Mutating a helical minibinder against integration host factor subunit beta

The target was integration host factor subunit beta from Planctomycetota, a member of a family of bacterial proteins that bend DNA.

Target sequence: MHTVTKKELIDRIAESTGMKHVQVKKVVQGFLDAVIEELSRGNRLEFRDFGVFEVRQRKARTAQNPKTMEKVHVPAKRTVRFKAGRLMKQRLQPPEPPAPAEPPSAPAPEPPGGGMP

The binding site was largely helical. Its hydrophobic surface included I13, V27, V28, F31 and A34, with L45, F47 and F50 on neighboring strands. At one end lay S16 and T17, followed by the loop residues G18 and M19, and at the other lay E38. The binder had 73 residues in three helices.

Starting sequence: SEEAQVYFGLFQMLMLALSGVARARSPETRERIRRLVQEAMREAEKNPTPEAVERLKRRFFEEMLRALEEDRQ

The two are predicted to dock like this:
């Protein structure tokens, strides 16, 4: 397993399609920019063959630092969720089932929703 | 937003082309798919509307599937 970067994806698409890197980059970046723009406006993005992007908002709250017992203000936070469509899920299934089969390397941090430890 | 829908369609077309090239068994079929996607992209640039891009994406996909089917024979 390795991480595929935006640059690597653009290079692969350009090589595979015979298109110039500039053209491919424009389409890839334009897509990413469009996703960000719509989500920043609070919109839900639904693509029948691809999946759904949506924004979740976590309310501001007060949390307690588990080491000092002091209260900490956690500001409101917006996060993004992507739910893959049925066709994409089927295309992603390899013959071997589990991508997330490895146990957590440490006790899983409790997800406070804001990402604050 | 109409501009966002255009880019979403163009990106989907790139992904379909990448999949088709990976499935092709012959150099001739790979080159045919490359020409098909390049032609579709050029046509999309002339009339970049969500409706036009969707038609071009569908046509490209159908043509690509025909090429892959002929390659399997």
């Amino acid at each position: 397993m390795h991480t595929v970067t935006k640059k690597e994806l653009i290079d692969r698409i350009a090589e595979s399609t015979g298109m110039k890197h500039v053209q491919v980059k424009k389409v890839v970046q334009g897509f990413l920019d469009a996703v960000i723009e719509e989500l920043s406006r609070g919109n839900r993005l639904e693509f029948r063959d691809f999946g759904v992007f949506e924004v979740r908002q976590r309310k501001a709250r007060t949390a307690q630092n588990p080491k000092t017992m002091e209260k900490v203000h956690v500001p409101a936070k917006r996060t993004v969720r992507f739910k893959a469509g049925r066709l994409m899920k089927q295309r992603l299934q390899p013959p071997e089932p589990p991508a997330p089969a490895e146990p957590p390397s440490a006790p899983a941090p409790e997800p406070p929703g804001g990402g604050m430890p | 937003s109409e501009e966002a829908q255009v880019y979403f369609g163009l990106f989907q077309m790139l992904m379909l082309a990448l999949s088709g090239v990976a499935r092709a068994r012959s150099p001739e079929t790979r080159e045919r798919i490359r020409r098909l996607v390049q032609e579709a992209m050029r046509e999309a640039e002339k009339n970049p509307t969500p409706e036009a891009v969707e038609r071009l994406k569908r046509r490209f996909f159908e043509e690509m599937l025909r090429a892959l089917e002929e390659d399997r024979q």

The binder's first helix laid Y7, F8, L10, F11, L14, M15 and L18 along the hydrophobic surface, while R34, V37, Q38 and M41 on its second helix met the target from S16 to M19. Each design below was made from the best one so far, called the parent, and compared with it. No binding was measured: all structures and outcomes came from computational prediction.

The first design changed R to L at position 34, on the binder's second helix. The arginine had hydrogen-bonded to the backbone of target S16 and packed against T17. The mutation was predicted to be severely damaging. Leucine still touched T17, but the hydrogen bond was gone and the binder shifted. Hydrophobic contact apparently could not replace that polar link, and the starting design remained the parent.

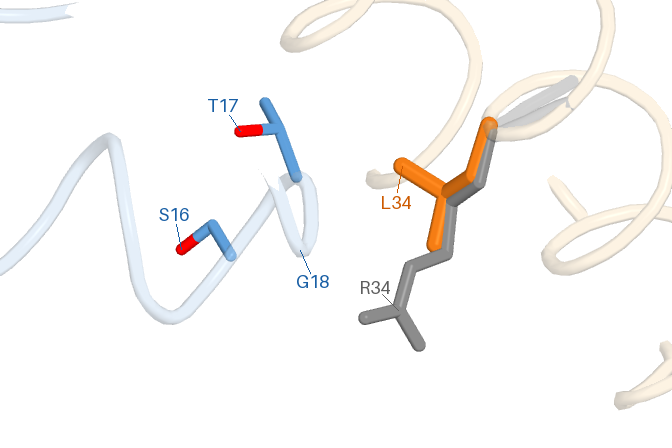
R to L at position 34 near target S16, T17 and G18, with the old side chain gray, the new one orange and target residues blue. These views use one predicted model apiece and draw its polar contacts as dashes; the text follows the consensus of the predictions, so the two can differ.

The next design paired F to E at position 8 with R to H at position 34. F8, on the first helix, had rested against target F31, A34, L45 and F47, while R34 held the S16 backbone. This design ranked far lower, and the model could not place it reliably. A charge in a hydrophobic patch and a shorter side chain at 34 were both plausible causes, but their effects could not be separated.

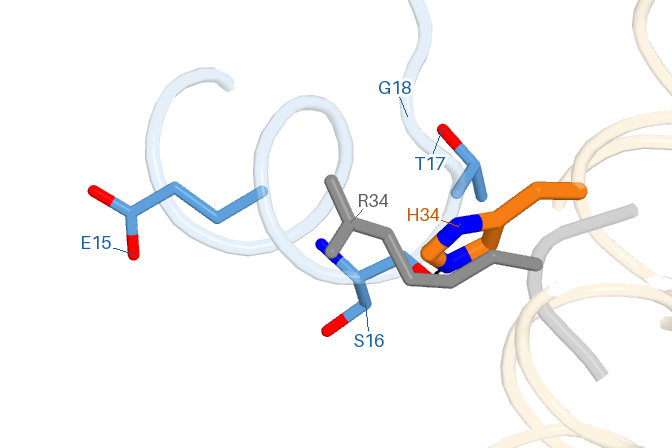
R to H at position 34, with target E15, S16, T17 and G18.

Further along the first helix, L to M at position 18 replaced a leucine that lay against target I13. The mutation was predicted to be advantageous, and this design became the parent. Methionine kept the I13 contact as the binder settled into a different pose. Its longer, unbranched side chain may have fitted the surface more easily, although no new partner appeared to explain the gain.

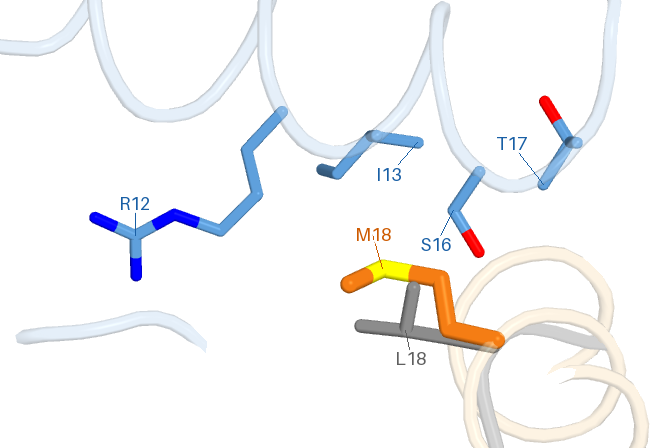
L to M at position 18, with target R12, I13, S16 and T17.

Y to Q at position 7 was then combined with R to Y at position 34. Y7 had covered target V27 and G30 in the starting design, and R34 supplied the bond to S16. The result was far inferior by the score, with no trustworthy pose. Glutamine offered less hydrophobic surface and tyrosine lacked arginine's flexibility, so either might have contributed.

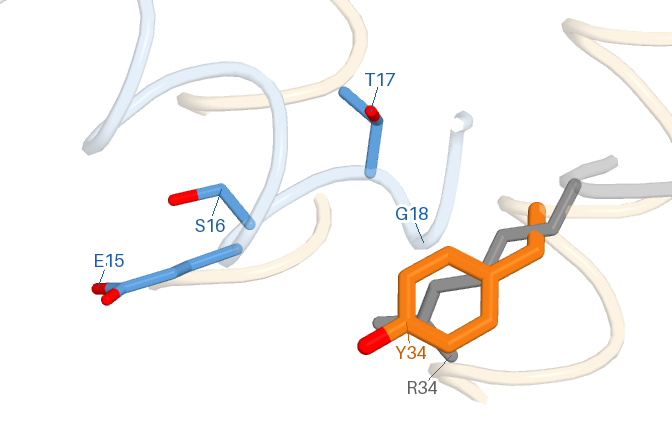
R to Y at position 34, with target E15, S16, T17 and G18.

L to F at position 16 altered a first-helix residue that touched only A106, in the target's proline-rich tail. The design ranked about level with the parent and was not kept. Phenylalanine found no consistent partner, and the pose moved. The tail was probably too flexible for its contact to matter much.

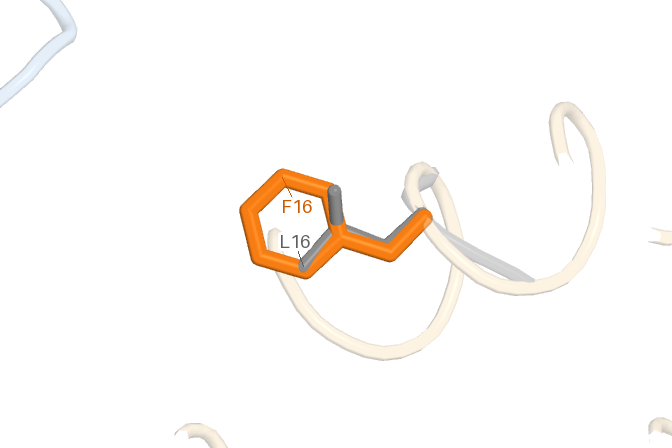
L to F at position 16, with no target residue close enough to draw.

Another design joined R to F at position 23 with R to Y at position 34. R23 had sat near the like-charged target R91 at the start but had no steady contact in the parent, whereas R34 reached S16 and T17. The pair was predicted to be highly damaging, and no dependable pose emerged. Suspicion fell on position 34, which had an interaction to lose, though this design could not prove it.

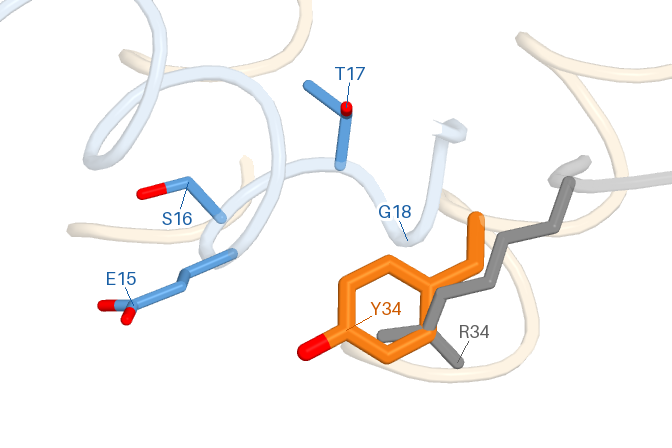
R to Y at position 34 beside target residues E15 through G18.

R to K at position 23 changed the same noncontacting residue at the end of the first helix. It was predicted to be tolerated, without improving on the parent. Lysine preserved the positive charge and likewise stayed clear of the target, which probably explained the unchanged rank.

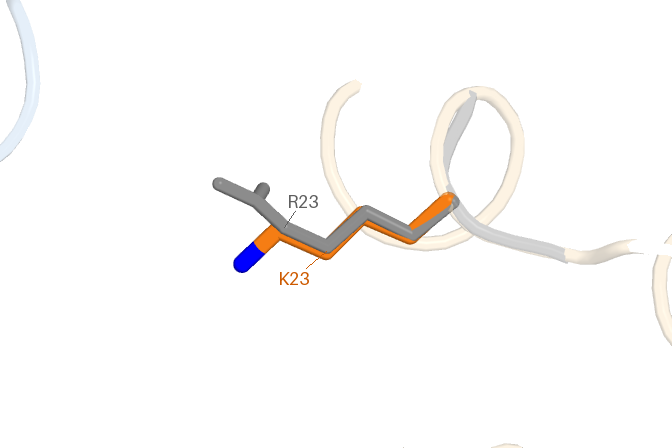
R to K at position 23, with no target residue near enough to be shown.

S to N at position 1 came together with L to Y at position 65. The backbone of S1 had hydrogen-bonded to target E38, while L65, on the third helix, had no lasting target contact. The ranking hardly moved, and the parent stayed. Despite a shift in pose, N1 made the same backbone bond, which needed no particular side chain, and Y65 remained off the interface.

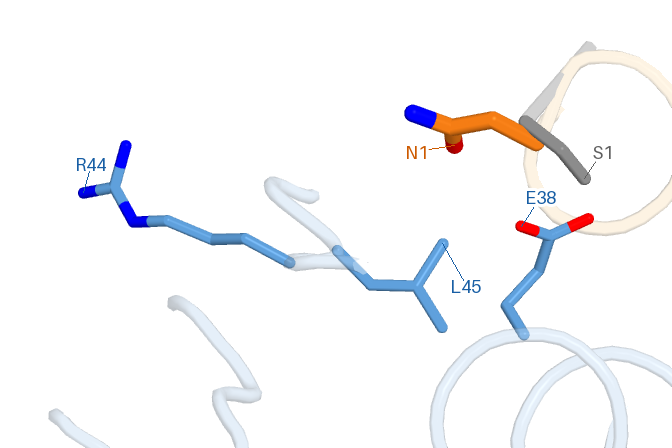
S to N at position 1, with target E38, R44 and L45.

The following design carried L to M at position 16 and R to L at position 72. L16 had touched target A106, and R72, near the end of the third helix, had no regular partner. The two were predicted to be tolerated but brought no gain. The pose shifted and neither new residue engaged the target steadily, suggesting that both lay outside the working interface.

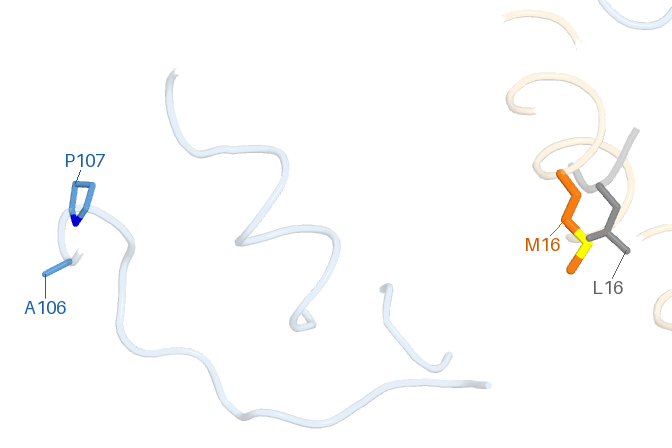
L to M at position 16, with target A106 and P107.

L to I at position 16 replaced the leucine beside target A106 with its beta-branched isomer. By the score, this design was equivalent to the parent, which was retained. Isoleucine also let go of the tail. Three different replacements had now lost that contact at no evident cost, so it appeared dispensable.

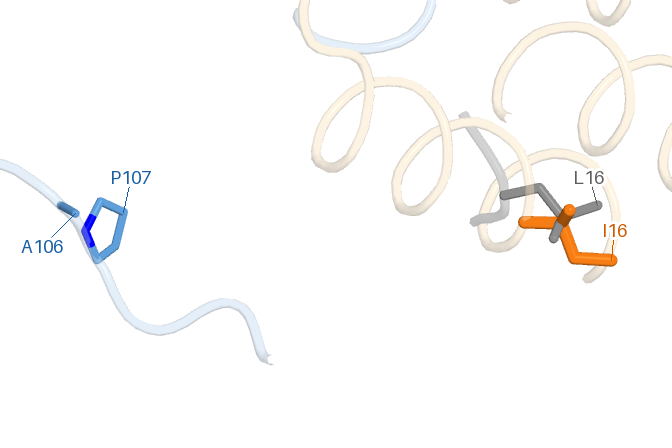
L to I at position 16, with target A106 and P107.

R to Y at position 34 was then made alone, replacing the arginine that bonded to target S16 and leaned on T17. It ranked far below the parent. Tyrosine packed against both residues in a shifted pose but made no hydrogen bond to the S16 backbone. As with leucine, packing seemed a poor substitute for the bond. This mutation could by itself account for the losses in the two paired designs that contained it.

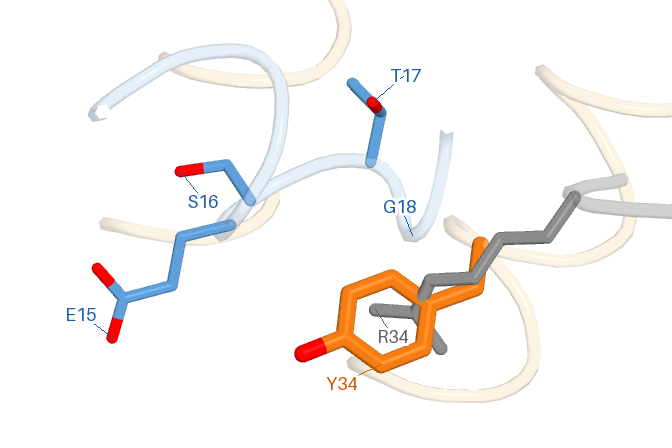
The single mutation R to Y at position 34, with target E15, S16, T17 and G18.

L to V at position 10 shortened a first-helix side chain that rested on target V27. The predicted effect was neutral, and the mutation was not carried forward. Valine still reached V27, so a smaller hydrophobic residue seemed sufficient there.

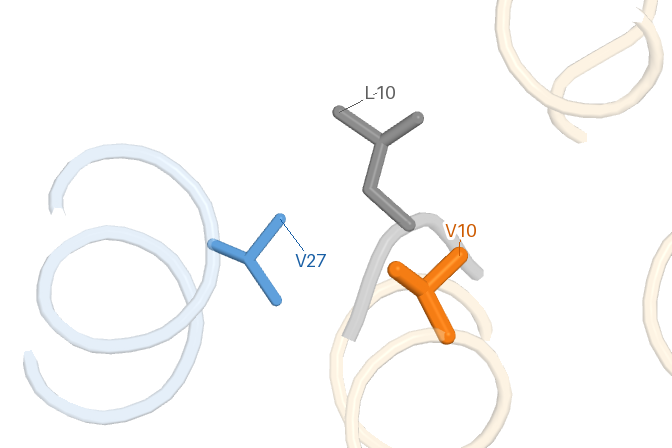
L to V at position 10, with target V27.

One position along, F to K at position 11 replaced a ring that had packed against target V28 and F31. The design was greatly inferior by the score, and its placement on the target was uncertain. Lysine would have brought a charge into the middle of the hydrophobic surface, where giving up its surrounding water was likely to be costly.

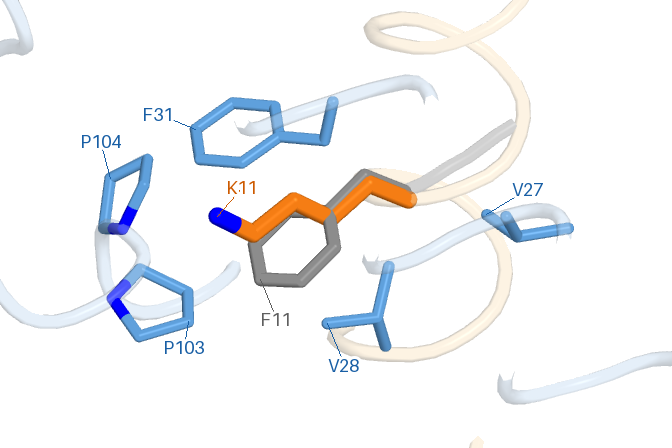
F to K at position 11, laid onto the parent's pose, with target V27, V28, F31, P103 and P104.

R to L at position 72 was also tested alone, at a position with no stable target contact. It ranked alongside the parent and was set aside. Leucine made no steady contact either, in keeping with a third helix that contributed little directly to the interface.

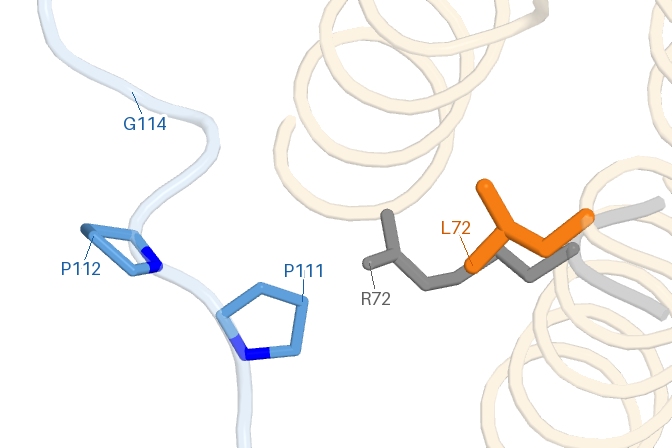
R to L at position 72, with target P111, P112 and G114.

E to S at position 2 changed a residue at the start of the first helix that had no consistent partner on the target. The design was superior by the score and became the parent. Serine made no steady contact, and binder F11 lost its contact with target F31, so the contacts did not explain the gain. Removing a negative charge in the general vicinity of target E38 might have helped.

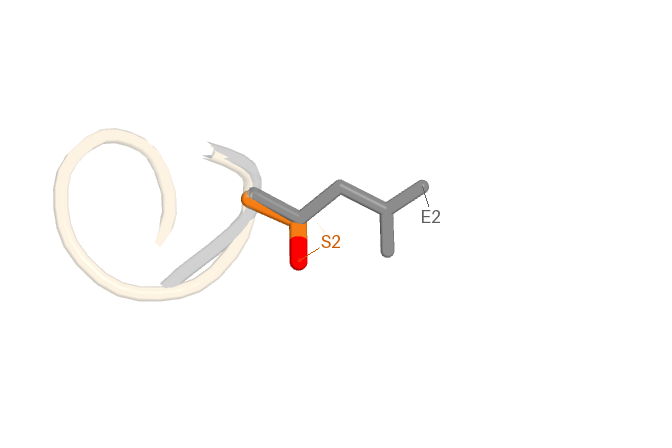
E to S at position 2, with no target residue within drawing range.

E to D at position 3 was next combined with F to L at position 11. E3 had only grazed target A34, and F11 in this parent lay against target L9 and V28. The design ranked higher, and both mutations were carried forward. D3 still just brushed A34, while L11 contacted V27, V28 and F31, and binder L14 lost its contact with V27. Leucine may have fitted this hydrophobic patch better than the rigid ring, without the charge that lysine had brought. Neither mutation was tested alone, however, so the gain belonged to the pair.

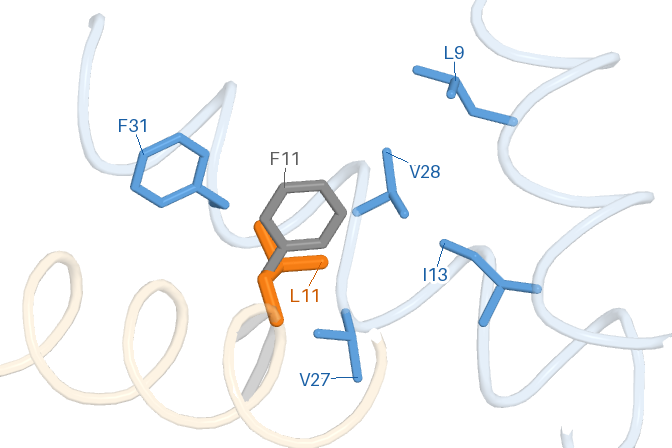
F to L at position 11, with target L9, I13, V27, V28 and F31.

A to Y at position 17 enlarged a first-helix residue that had made only slight contact with target T17. The mutation was predicted to be strongly damaging. Tyrosine packed on target S16 and T17 and even hydrogen-bonded to the S16 backbone, but binder R34 lost its own bond there, and Q38 lost its bond to the backbone of target G18. The ring appeared to crowd out the second helix's interactions, showing how new contacts can cost more than they add.

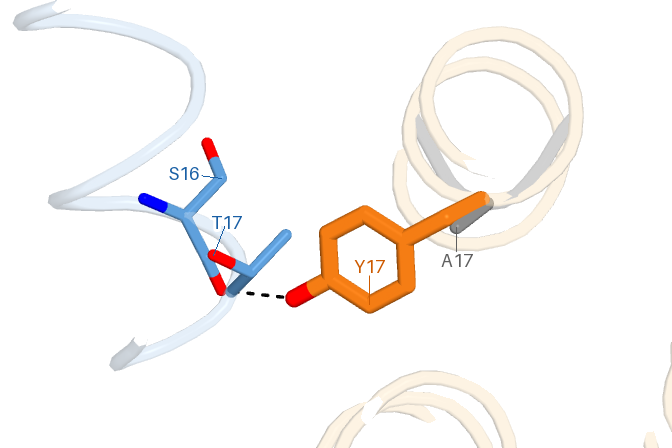
A to Y at position 17, with target S16 and T17.

F to L at position 8 removed a ring that in this parent nestled among target F31, F47 and F50. The design ranked lower and was dropped. Leucine retained F31 and F47 but no longer reached F50, and the pose shifted. This aromatic cluster seemed to need the larger side chain.

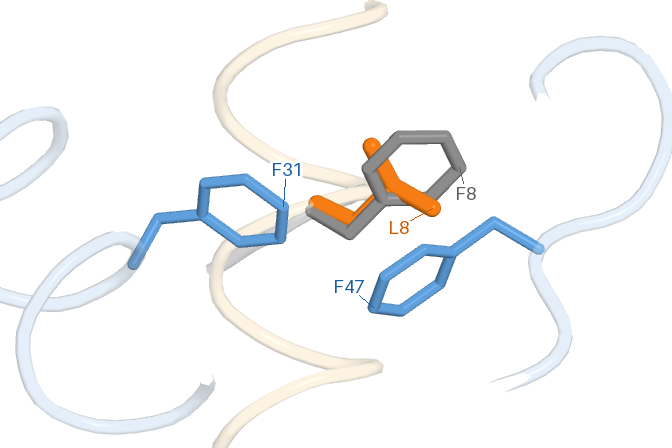
F to L at position 8, with target F31 and F47.

Y to L at position 7 replaced a tyrosine lying across target V27, G30 and F31. It was predicted to be tolerated, with no advantage, so the parent was kept. Leucine covered the same residues, suggesting that hydrophobic contact mattered more here than the ring or its hydroxyl.

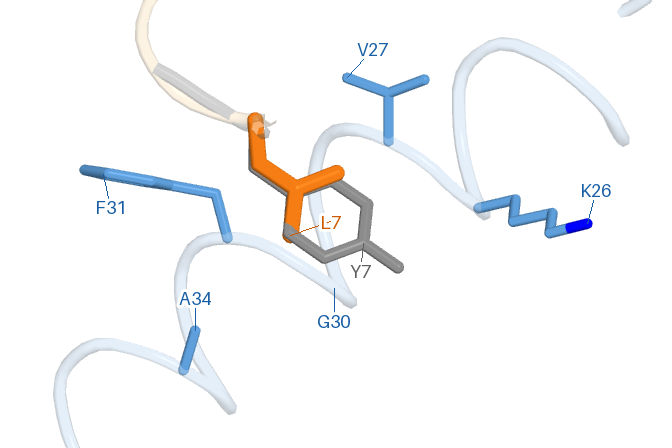
Y to L at position 7, with target K26, V27, G30, F31 and A34.

The best design overall carried E to S at position 2, E to D at position 3, F to L at position 11 and L to M at position 18. It ranked far higher than the starting design, and its interface was predicted with confidence.

Final sequence: SSDAQVYFGLLQMLMLAMSGVARARSPETRERIRRLVQEAMREAEKNPTPEAVERLKRRFFEEMLRALEEDRQ

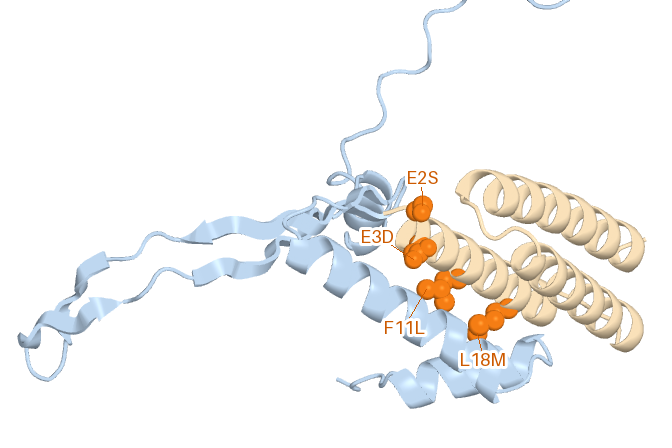
The final complex, with the target pale blue, the binder pale orange and side chains that differ from the start as orange spheres.

For this target, the predictions favored a hydrophobic helical face backed by hydrogen bonds to the target's backbone. On the binder's first helix, they preferred phenylalanine to leucine at position 8, against target F31, F47 and F50. Position 11 suited a hydrophobic residue facing V27, V28 and F31, with leucine in the best design. Methionine was favored at 18, where it ended up against target R12, I13 and S16. Position 7 accepted tyrosine or leucine, and position 10 leucine or valine. Binder L14, M15 and M41 completed the packing around target I13 and M19, though they were never varied.

On the second helix, the predictions favored keeping R34 bonded to the backbone of target S16, with Q38 bonded to those of T17 and G18, and a small residue at binder position 17 to leave them room. They argued against a charge at 11, a bulky ring at 17, and trading the hydrogen bond at 34 for packing. Positions 1, 16, 23, 65 and 72 tolerated some change without benefit, while the gain from serine at position 2 showed that residues outside the contact surface could still affect the prediction.